# Mutating a minibinder against a DinB-like protein

The binder covered a largely helical face of a DinB-like domain-containing protein from Bacteroidota. This surface combined a cluster of histidines with a nonpolar patch, bordered by loops bearing both charged and hydrophobic side chains.

Target sequence: MYLKEPIVNLFAQLSELLKALTDDQFIKQIPIMSSATIGQHMRHIIEFYLALDQGYISGEVNYDQRKRDHAIETDRYFAIAKLQQIAASIEKPNHQLLLAANYTIANNDEFTVPSSYYRELVYNLEHTVHHMALIRIAVAEFSSISLPIDFGLAISTLKYRNECAQ

Starting binder, 72 residues: PTAEELEEALREAAVAIVRYFYGPGAPEFRPDSGPPGSPEGWLPFLRDLVRDFPSLDAAYEFARTLAAALRR

Folding the sequences together gives this model.
Amino acid sequence: MYLKEPIVNLFAQLSELLKALTDDQFIKQIPIMSSATIGQHMRHIIEFYLALDQGYISGEVNYDQRKRDHAIETDRYFAIAKLQQIAASIEKPNHQLLLAANYTIANNDEFTVPSSYYRELVYNLEHTVHHMALIRIAVAEFSSISLPIDFGLAISTLKYRNECAQ
Amino acid sequence: PTAEELEEALREAAVAIVRYFYGPGAPEFRPDSGPPGSPEGWLPFLRDLVRDFPSLDAAYEFARTLAAALRR
Repeated sequence: MYLKEPIVNLFAQLSELLKALTDDQFIKQIPIMSSATIGQHMRHIIEFYLALDQGYISGEVNYDQRKRDHAIETDRYFAIAKLQQIAASIEKPNHQLLLAANYTIANNDEFTVPSSYYRELVYNLEHTVHHMALIRIAVAEFSSISLPIDFGLAISTLKYRNECAQ
Repeated sequence: PTAEELEEALREAAVAIVRYFYGPGAPEFRPDSGPPGSPEGWLPFLRDLVRDFPSLDAAYEFARTLAAALRR
């Protein structure tokens, strides 16, 4: 599976960051982020992959209706364990999925569109890259943390070229 | 805030993020592997991110705070 390597590489970068943080830094409310925390960004990344894993079994994924597990955002070693869990089962045959989503913040109108496991992995890779860019901004507030220059860089050539053509 | 005001705040946040990564003094990224280099590359993500927020007020405050902080 071509998508495993870039995703697992980002997970390794996230795991190294989480090991380098203190517990306090993981849950610190970052003023530049309207008091969001690094832990909350990690929870969004992890929960989206977990929702996709469940959707692979059931045939439908809805990231808005995903299970929430707030322990992910408060316990950095639990978050690392979740990254390992996702990586261990990420290599699966492609298969059709329904993607369910809501369009508006104040509305519960729901629609479904056809998708696939590999298409949702591409989405989750891009979603992870966007969160890691925000994490890079947050970590810049900590003088004691140094990130590798390639932190959060893993854009697929097809995805990148499609965005540039727009 | 109205939905229109939120959308404008999200656009301002997207512009500020792009400036943070590609403005003066920012690190050089490879052309094909850095964070998205346009507000259009950020807006869908930001819209999806704030859908998880408890209210329009919270989403608006997030977008305004981020934009203001990155403008320095």

In the starting model, the binder's second helix lay across target His44, His127, His130 and His131. Its first helix met the patch around target Ala133 and Ile137, and its third ran beside the target loop from Ile32 to Ser34. All structures here were modeled, so every effect on binding should be read as a prediction rather than a measurement. Each variant was built on, and compared with, the best design up to that point, called the reference. Mutations always refer to binder residues.

Variant 1. Phe45Ala was predicted to weaken binding. In the second helix, the phenylalanine had rested against target His127, His130, His131 and Leu134, whereas alanine reached only His130. New contacts appeared elsewhere, including binder Leu49 with target His41, but they apparently could not replace a broad ring lying among the histidines. The starting design remained the reference.

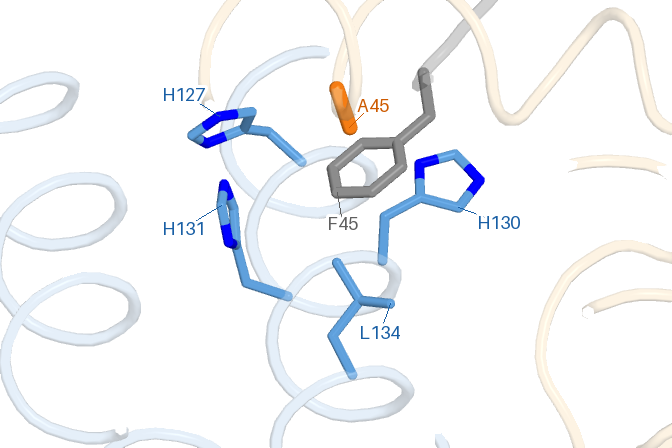
Phe45Ala beside target His127, His130, His131 and Leu134, with the old side chain in gray, the new one in orange and target residues in blue. Each close-up shows one of several predicted models, with close polar atoms joined by dashes; some don't hold up in repeat predictions, and the text doesn't count them.

Variant 2. Leu70Phe came out far behind in the prediction. This third-helix leucine had leaned on target Ile137, and phenylalanine added a contact with Ala133. However, the binder shifted, and despite some gains elsewhere, its Tyr20 and Phe21 both lost touch with Ile137. The larger ring probably crowded a patch that these side chains had shared.

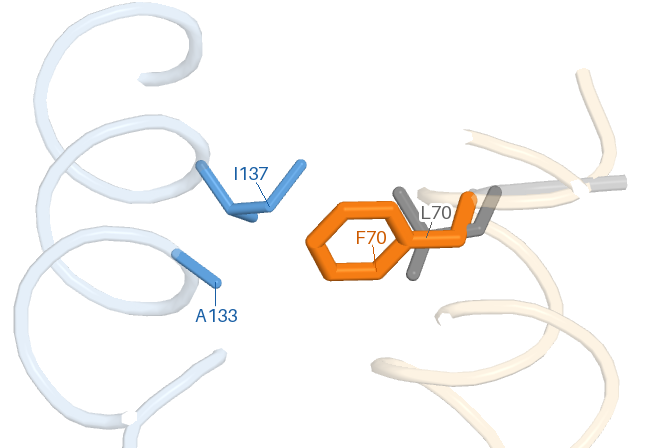
Leu70Phe with target Ala133 and Ile137, the old binder overlaid on the new pose.

Variant 3. Leu66His was strongly disfavored by the calculation. The leucine, in the third helix, had only grazed target Ile32, and with histidine the binder could not be placed reliably. So light a contact hardly explained the result. Leucine may instead have supported the binder's own hydrophobic packing, a role poorly suited to a polar ring.

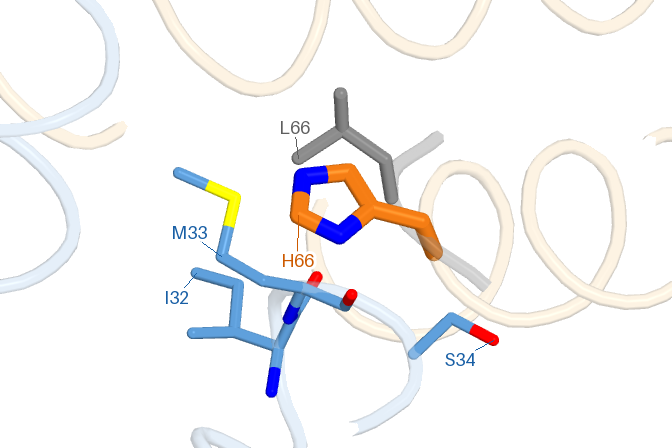
Leu66His overlaid on the earlier design's pose, near target Ile32, Met33 and Ser34.

Variant 4. With Trp42Phe, predicted affinity decreased sharply. The second-helix tryptophan had spanned target His130, Ala133 and Leu134, and the smaller ring no longer reached Leu134. The binder moved, pulling its Pro35, Pro36 and Thr65 away from their target partners. Aromatic character alone seemed insufficient where the larger indole had bridged histidine and nonpolar surface.

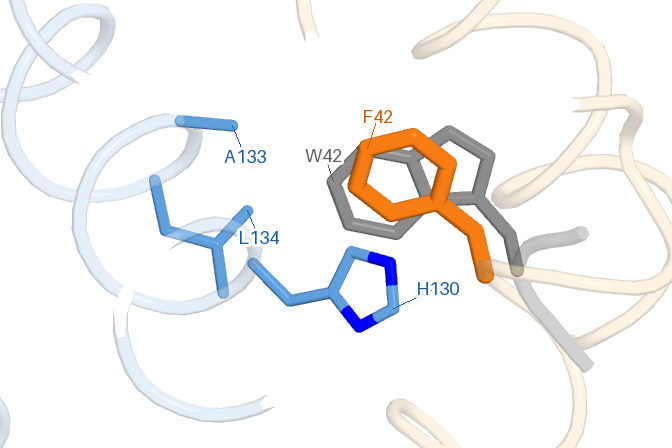
Trp42Phe beside target His130, Ala133 and Leu134.

Variant 5. Arg51His left predicted affinity about the same. Arginine, in the second helix, had formed a salt bridge with target Asp64 and lain against Tyr103. Histidine kept the Tyr103 contact and traded the salt bridge for a hydrogen bond to the target's Asn102 backbone. The two polar arrangements appeared interchangeable, and the reference kept arginine.

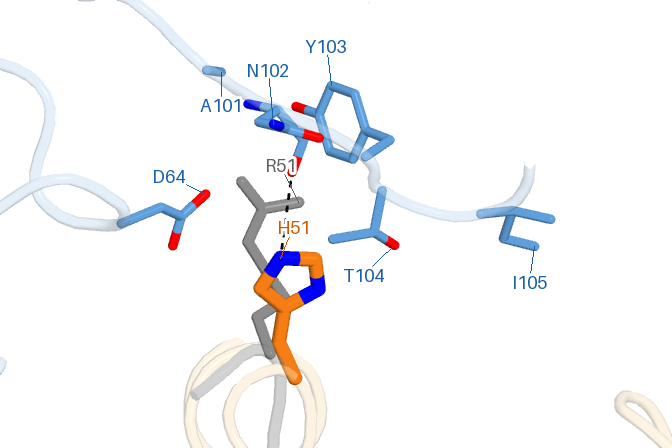
Arg51His with target Asp64 and the stretch from Ala101 to Ile105.

Variant 6. The predicted effect of Asp52Ile was strongly negative. This second-helix aspartate had hydrogen-bonded to target His44 and formed salt bridges with Arg66 and Arg68. Isoleucine merely brushed His44, and the binder shifted. A similarly sized side chain without charge or hydrogen-bonding groups had little to offer this basic site, which likely accounted for the loss.

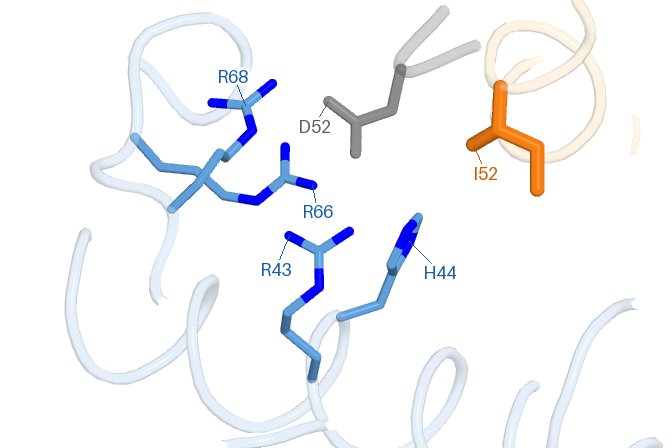
Asp52Ile near target Arg43, His44, Arg66 and Arg68.

Variant 7. Ile17Tyr + Phe45Thr + Phe62Lys fell far behind in the prediction. No dependable binding arrangement emerged. Previously, first-helix Ile17 had lightly touched target Leu134, Phe45 had lain among the histidines, and third-helix Phe62 had covered target Met33 and Ser34. Replacing both rings with polar side chains plausibly removed important packing, but no single mutation could be blamed.

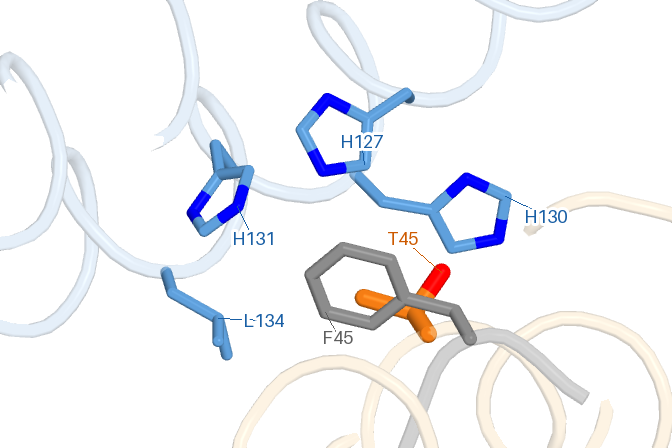
Phe45Thr overlaid on the earlier design's pose, with target His127, His130, His131 and Leu134.

Variant 8. The calculation was essentially indifferent to Phe21Tyr. The first-helix ring stayed against target Ala133, Arg136 and Ile137, and its new hydroxyl allowed a hydrogen bond to the Ala133 backbone. Meanwhile, binder Phe62 and Thr65 lost contact with target Ser34. The added bond brought no net predicted gain, and phenylalanine stayed.

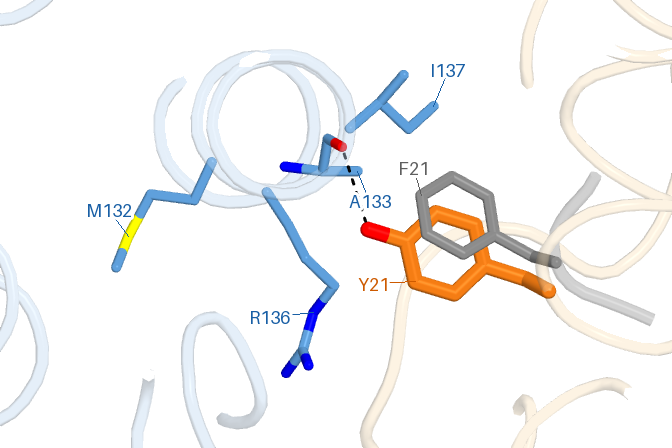
Phe21Tyr beside target Met132, Ala133, Arg136 and Ile137.

Variant 9. Pro44Phe was predicted to strengthen binding. The proline, in the second helix, had made no lasting target contact, but phenylalanine settled against target Tyr123. The binder also shifted, bringing its Phe21 to target Leu153 and its Tyr22 to Thr157 and Tyr160, while its Pro35, Pro36 and Gly41 gave up contacts with target Ala133 or His130. Both the aromatic pairing and the removal of proline from a helix may have helped. This variant became the reference.

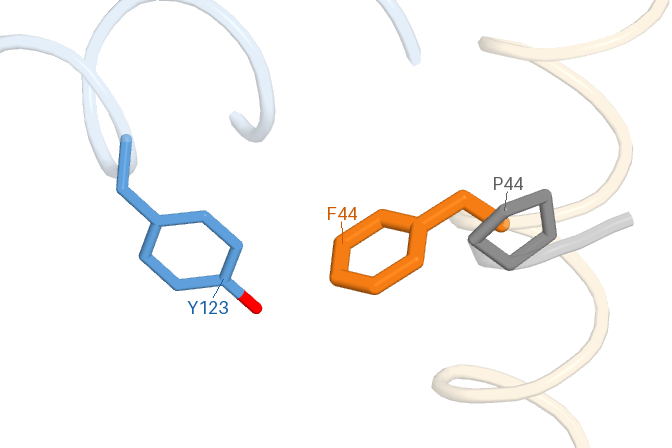
Pro44Phe next to target Tyr123.

Variant 10. Pro24Met + Pro36Asn + Gly41Gln was disfavored by the calculation. In the binder's loop, Pro24 had made a backbone hydrogen bond to target Tyr160, while Pro36 had touched Glu126 and made a backbone hydrogen bond to Ser156. Neither replacement held a steady contact, and second-helix Gln41 skimmed target His130 as glycine had. The binder moved, losing the recently gained Phe21 and Tyr22 contacts. The prolines may have kept the loop in shape, although their individual roles were not isolated.

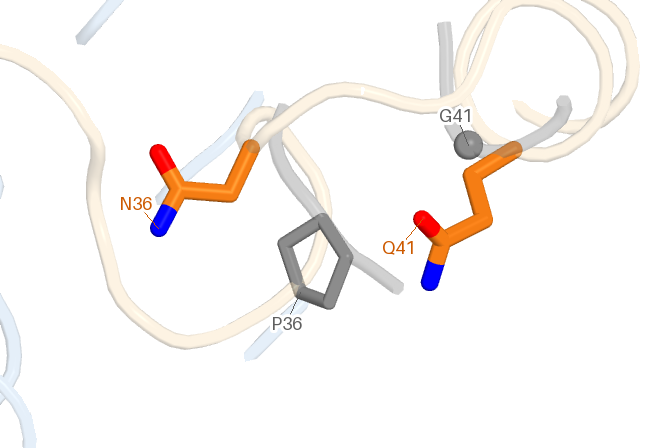
Pro36Asn and Gly41Gln, with the old binder overlaid on the new pose and no target residue near enough to draw.

Variant 11. For Tyr22Trp + Phe45Trp + Leu70Asn, predicted affinity decreased steeply. First-helix Trp22 lost the tyrosine's contacts with target Thr157 and Tyr160, and Asn70 lost the leucine's contact with Ile137. Trp45 stayed against target His127 and His130, hydrogen-bonding to the latter, but exchanged His131 and Leu134 for Tyr123 and Glu126 as the binder shifted. Any of these changes could have contributed, so tryptophan at position 45 could not be judged alone.

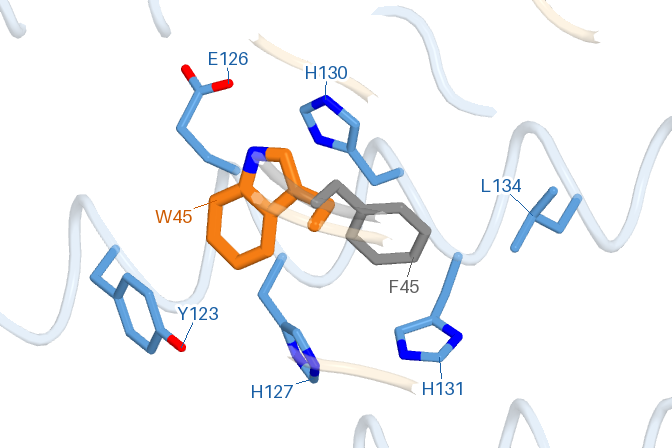
Phe45Trp among target Tyr123, Glu126, His127, His130, His131 and Leu134.

Variant 12. Pro35Asp came out ahead in the prediction. This loop proline had no persistent target partner in the reference, whereas aspartate hydrogen-bonded to target Ser156. Nearby, the backbone hydrogen bond to target His130 passed from binder Gly37 to Pro36. A carboxylate is a good acceptor for a serine hydroxyl, and that pairing probably contributed to the gain. The new reference carried both Pro44Phe and Pro35Asp.

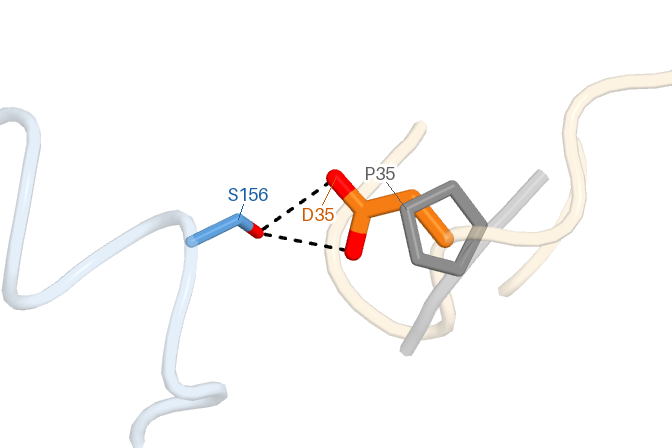
Pro35Asp beside target Ser156.

Variant 13. Leu66Ala was predicted to weaken binding greatly. Leucine had lightly touched target Ile32 and Leu134, and alanine still grazed Ile32. Binder Phe62 lost a backbone hydrogen bond to target Ser34, while binder Asp48 moved away from the like charge of target Asp64. These modest changes did not explain so large a drop. Together with the histidine result, it suggested that leucine's nonpolar bulk supported the binder's shape.

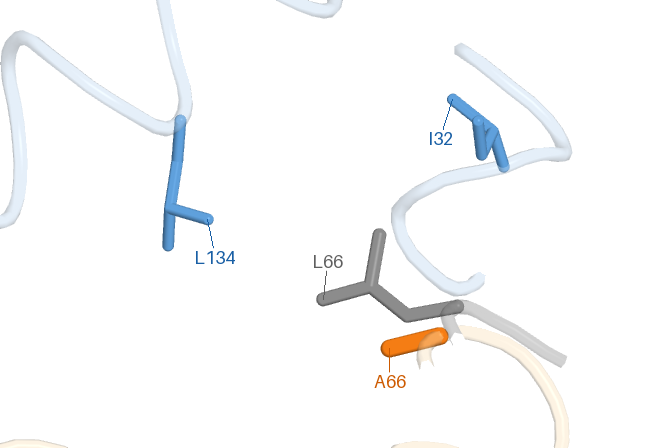
Leu66Ala near target Ile32 and Leu134.

Variant 14. Phe21Leu finished roughly level with the reference in the prediction. Leucine kept the contact with target Leu153, gave up Ala133, Arg136 and Ile137, and gained a backbone hydrogen bond to Arg161. As with tyrosine, the contacts changed without a clear predicted effect, suggesting that this position tolerated various large, mostly nonpolar side chains. Phenylalanine was retained.

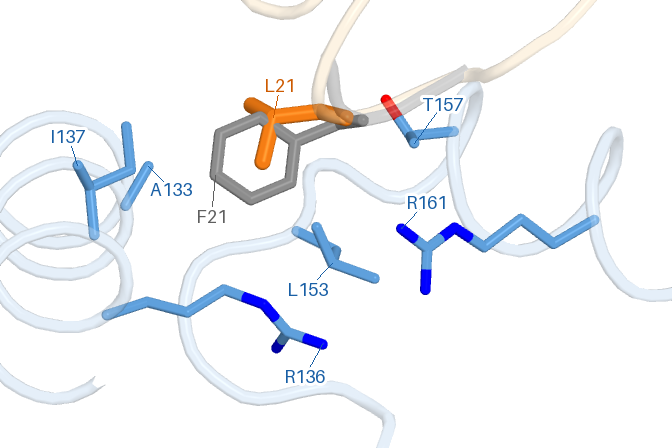
Phe21Leu with target Ala133, Arg136, Ile137, Leu153, Thr157 and Arg161.

Variant 15. The predicted effect of Ala58Glu was negligible. Neither side chain at this third-helix position engaged the target consistently. The added charge presumably faced solvent, and the mutation was not carried forward.

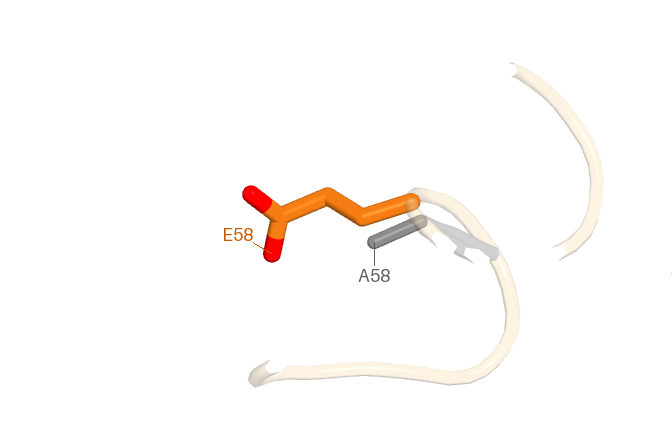
Ala58Glu, with no target residue close enough to be shown.

Variant 16. Glu61Phe came out behind in the prediction. The third-helix glutamate had only just reached target Ser34, and phenylalanine made fuller contact with it, so the contacts did not explain the decline. One possibility was that a small polar serine offered too little cover for a large hydrophobic ring.

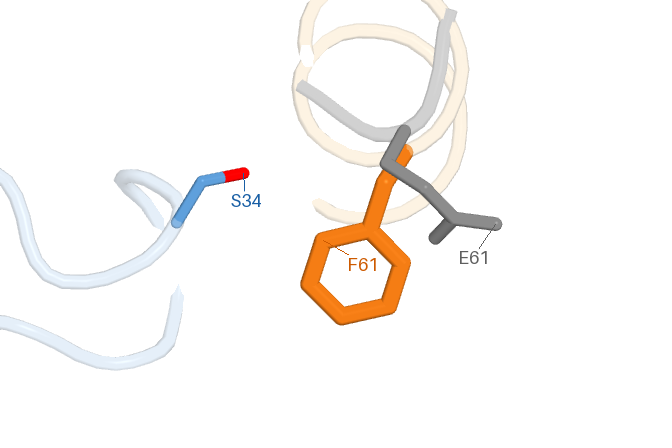
Glu61Phe next to target Ser34.

Variant 17. Predicted affinity hardly changed with Leu56Gln. This third-helix leucine had touched target Ile105 in the starting design but no longer did so steadily, and glutamine only brushed it. Binder Phe44 also lost its contact with target Tyr123, a hint that the earlier Pro44Phe gain might not have rested on that pairing alone. The reference was unchanged.

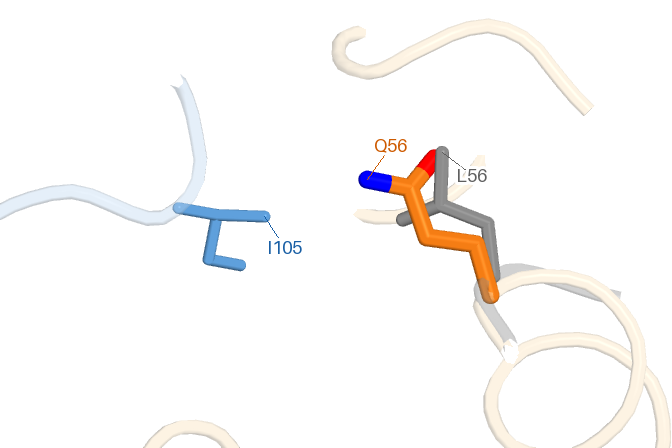
Leu56Gln near target Ile105.

Variant 18. Gly34Asp + Ser38Gly + Leu49Tyr was favored by the calculation. The binder's loop positions 34 and 38 had no steady target contact before or after. In the second helix, Leu49 had only skimmed target His44, His131 and Leu134, whereas tyrosine nestled against His41, His44 and His131. A longer aromatic side chain with a polar tip plausibly suited these histidines, but the loop mutations could also have contributed by changing the backbone's shape. All three were carried forward.

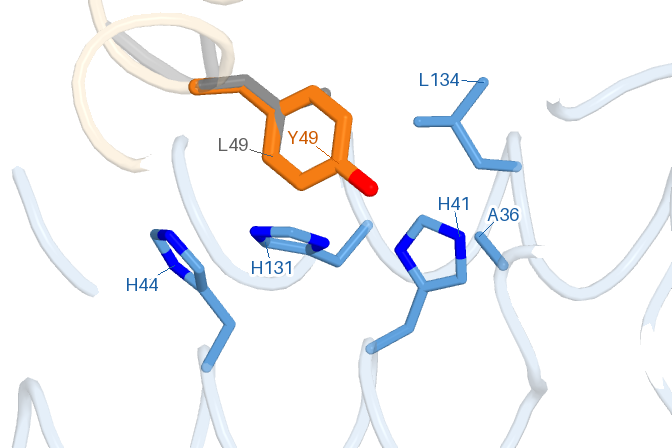
Leu49Tyr with target Ala36, His41, His44, His131 and Leu134.

The best design overall was this last variant, Gly34Asp + Pro35Asp + Ser38Gly + Pro44Phe + Leu49Tyr relative to the start. It came out far ahead of the starting binder in the prediction, and its interface was modeled with confidence.

Final binder: PTAEELEEALREAAVAIVRYFYGPGAPEFRPDSDDPGGPEGWLFFLRDYVRDFPSLDAAYEFARTLAAALRR

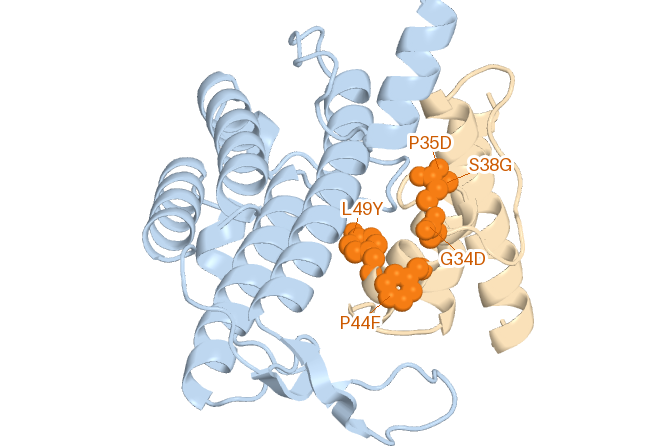
The whole final complex, with the target in pale blue, the binder in pale orange and side chains that differ from the start as orange spheres.

Against this target, the predictions favored aromatic side chains along the binder's second helix, anchored by an acidic one. Trp42 bridged target His130, Ala133 and Leu134, Phe45 lay among the histidines, and Asp52 met target His44, Arg66 and Arg68. Shrinking either ring or replacing the acid with a nonpolar residue was disfavored. The calculation also preferred Phe44 near target Tyr123 and, as part of a combination, Tyr49 against target His41, His44 and His131.

Around this center, the predictions favored a hydrogen-bond acceptor at binder position 35 for target Ser156, and leucine at binder positions 66 and 70. Binder Tyr22, Pro24, Pro36 and Phe62 also contributed contacts, but were changed only in disfavored combinations, so their individual importance remained uncertain. Binder positions 21, 51, 56 and 58 tolerated the substitutions tried. The predictions argued against a small or polar residue at position 66, extra bulk at position 70 beside target Ile137, and a hydrophobic ring at position 61 facing target Ser34. An added contact was not enough in itself, particularly when it came at the expense of existing packing.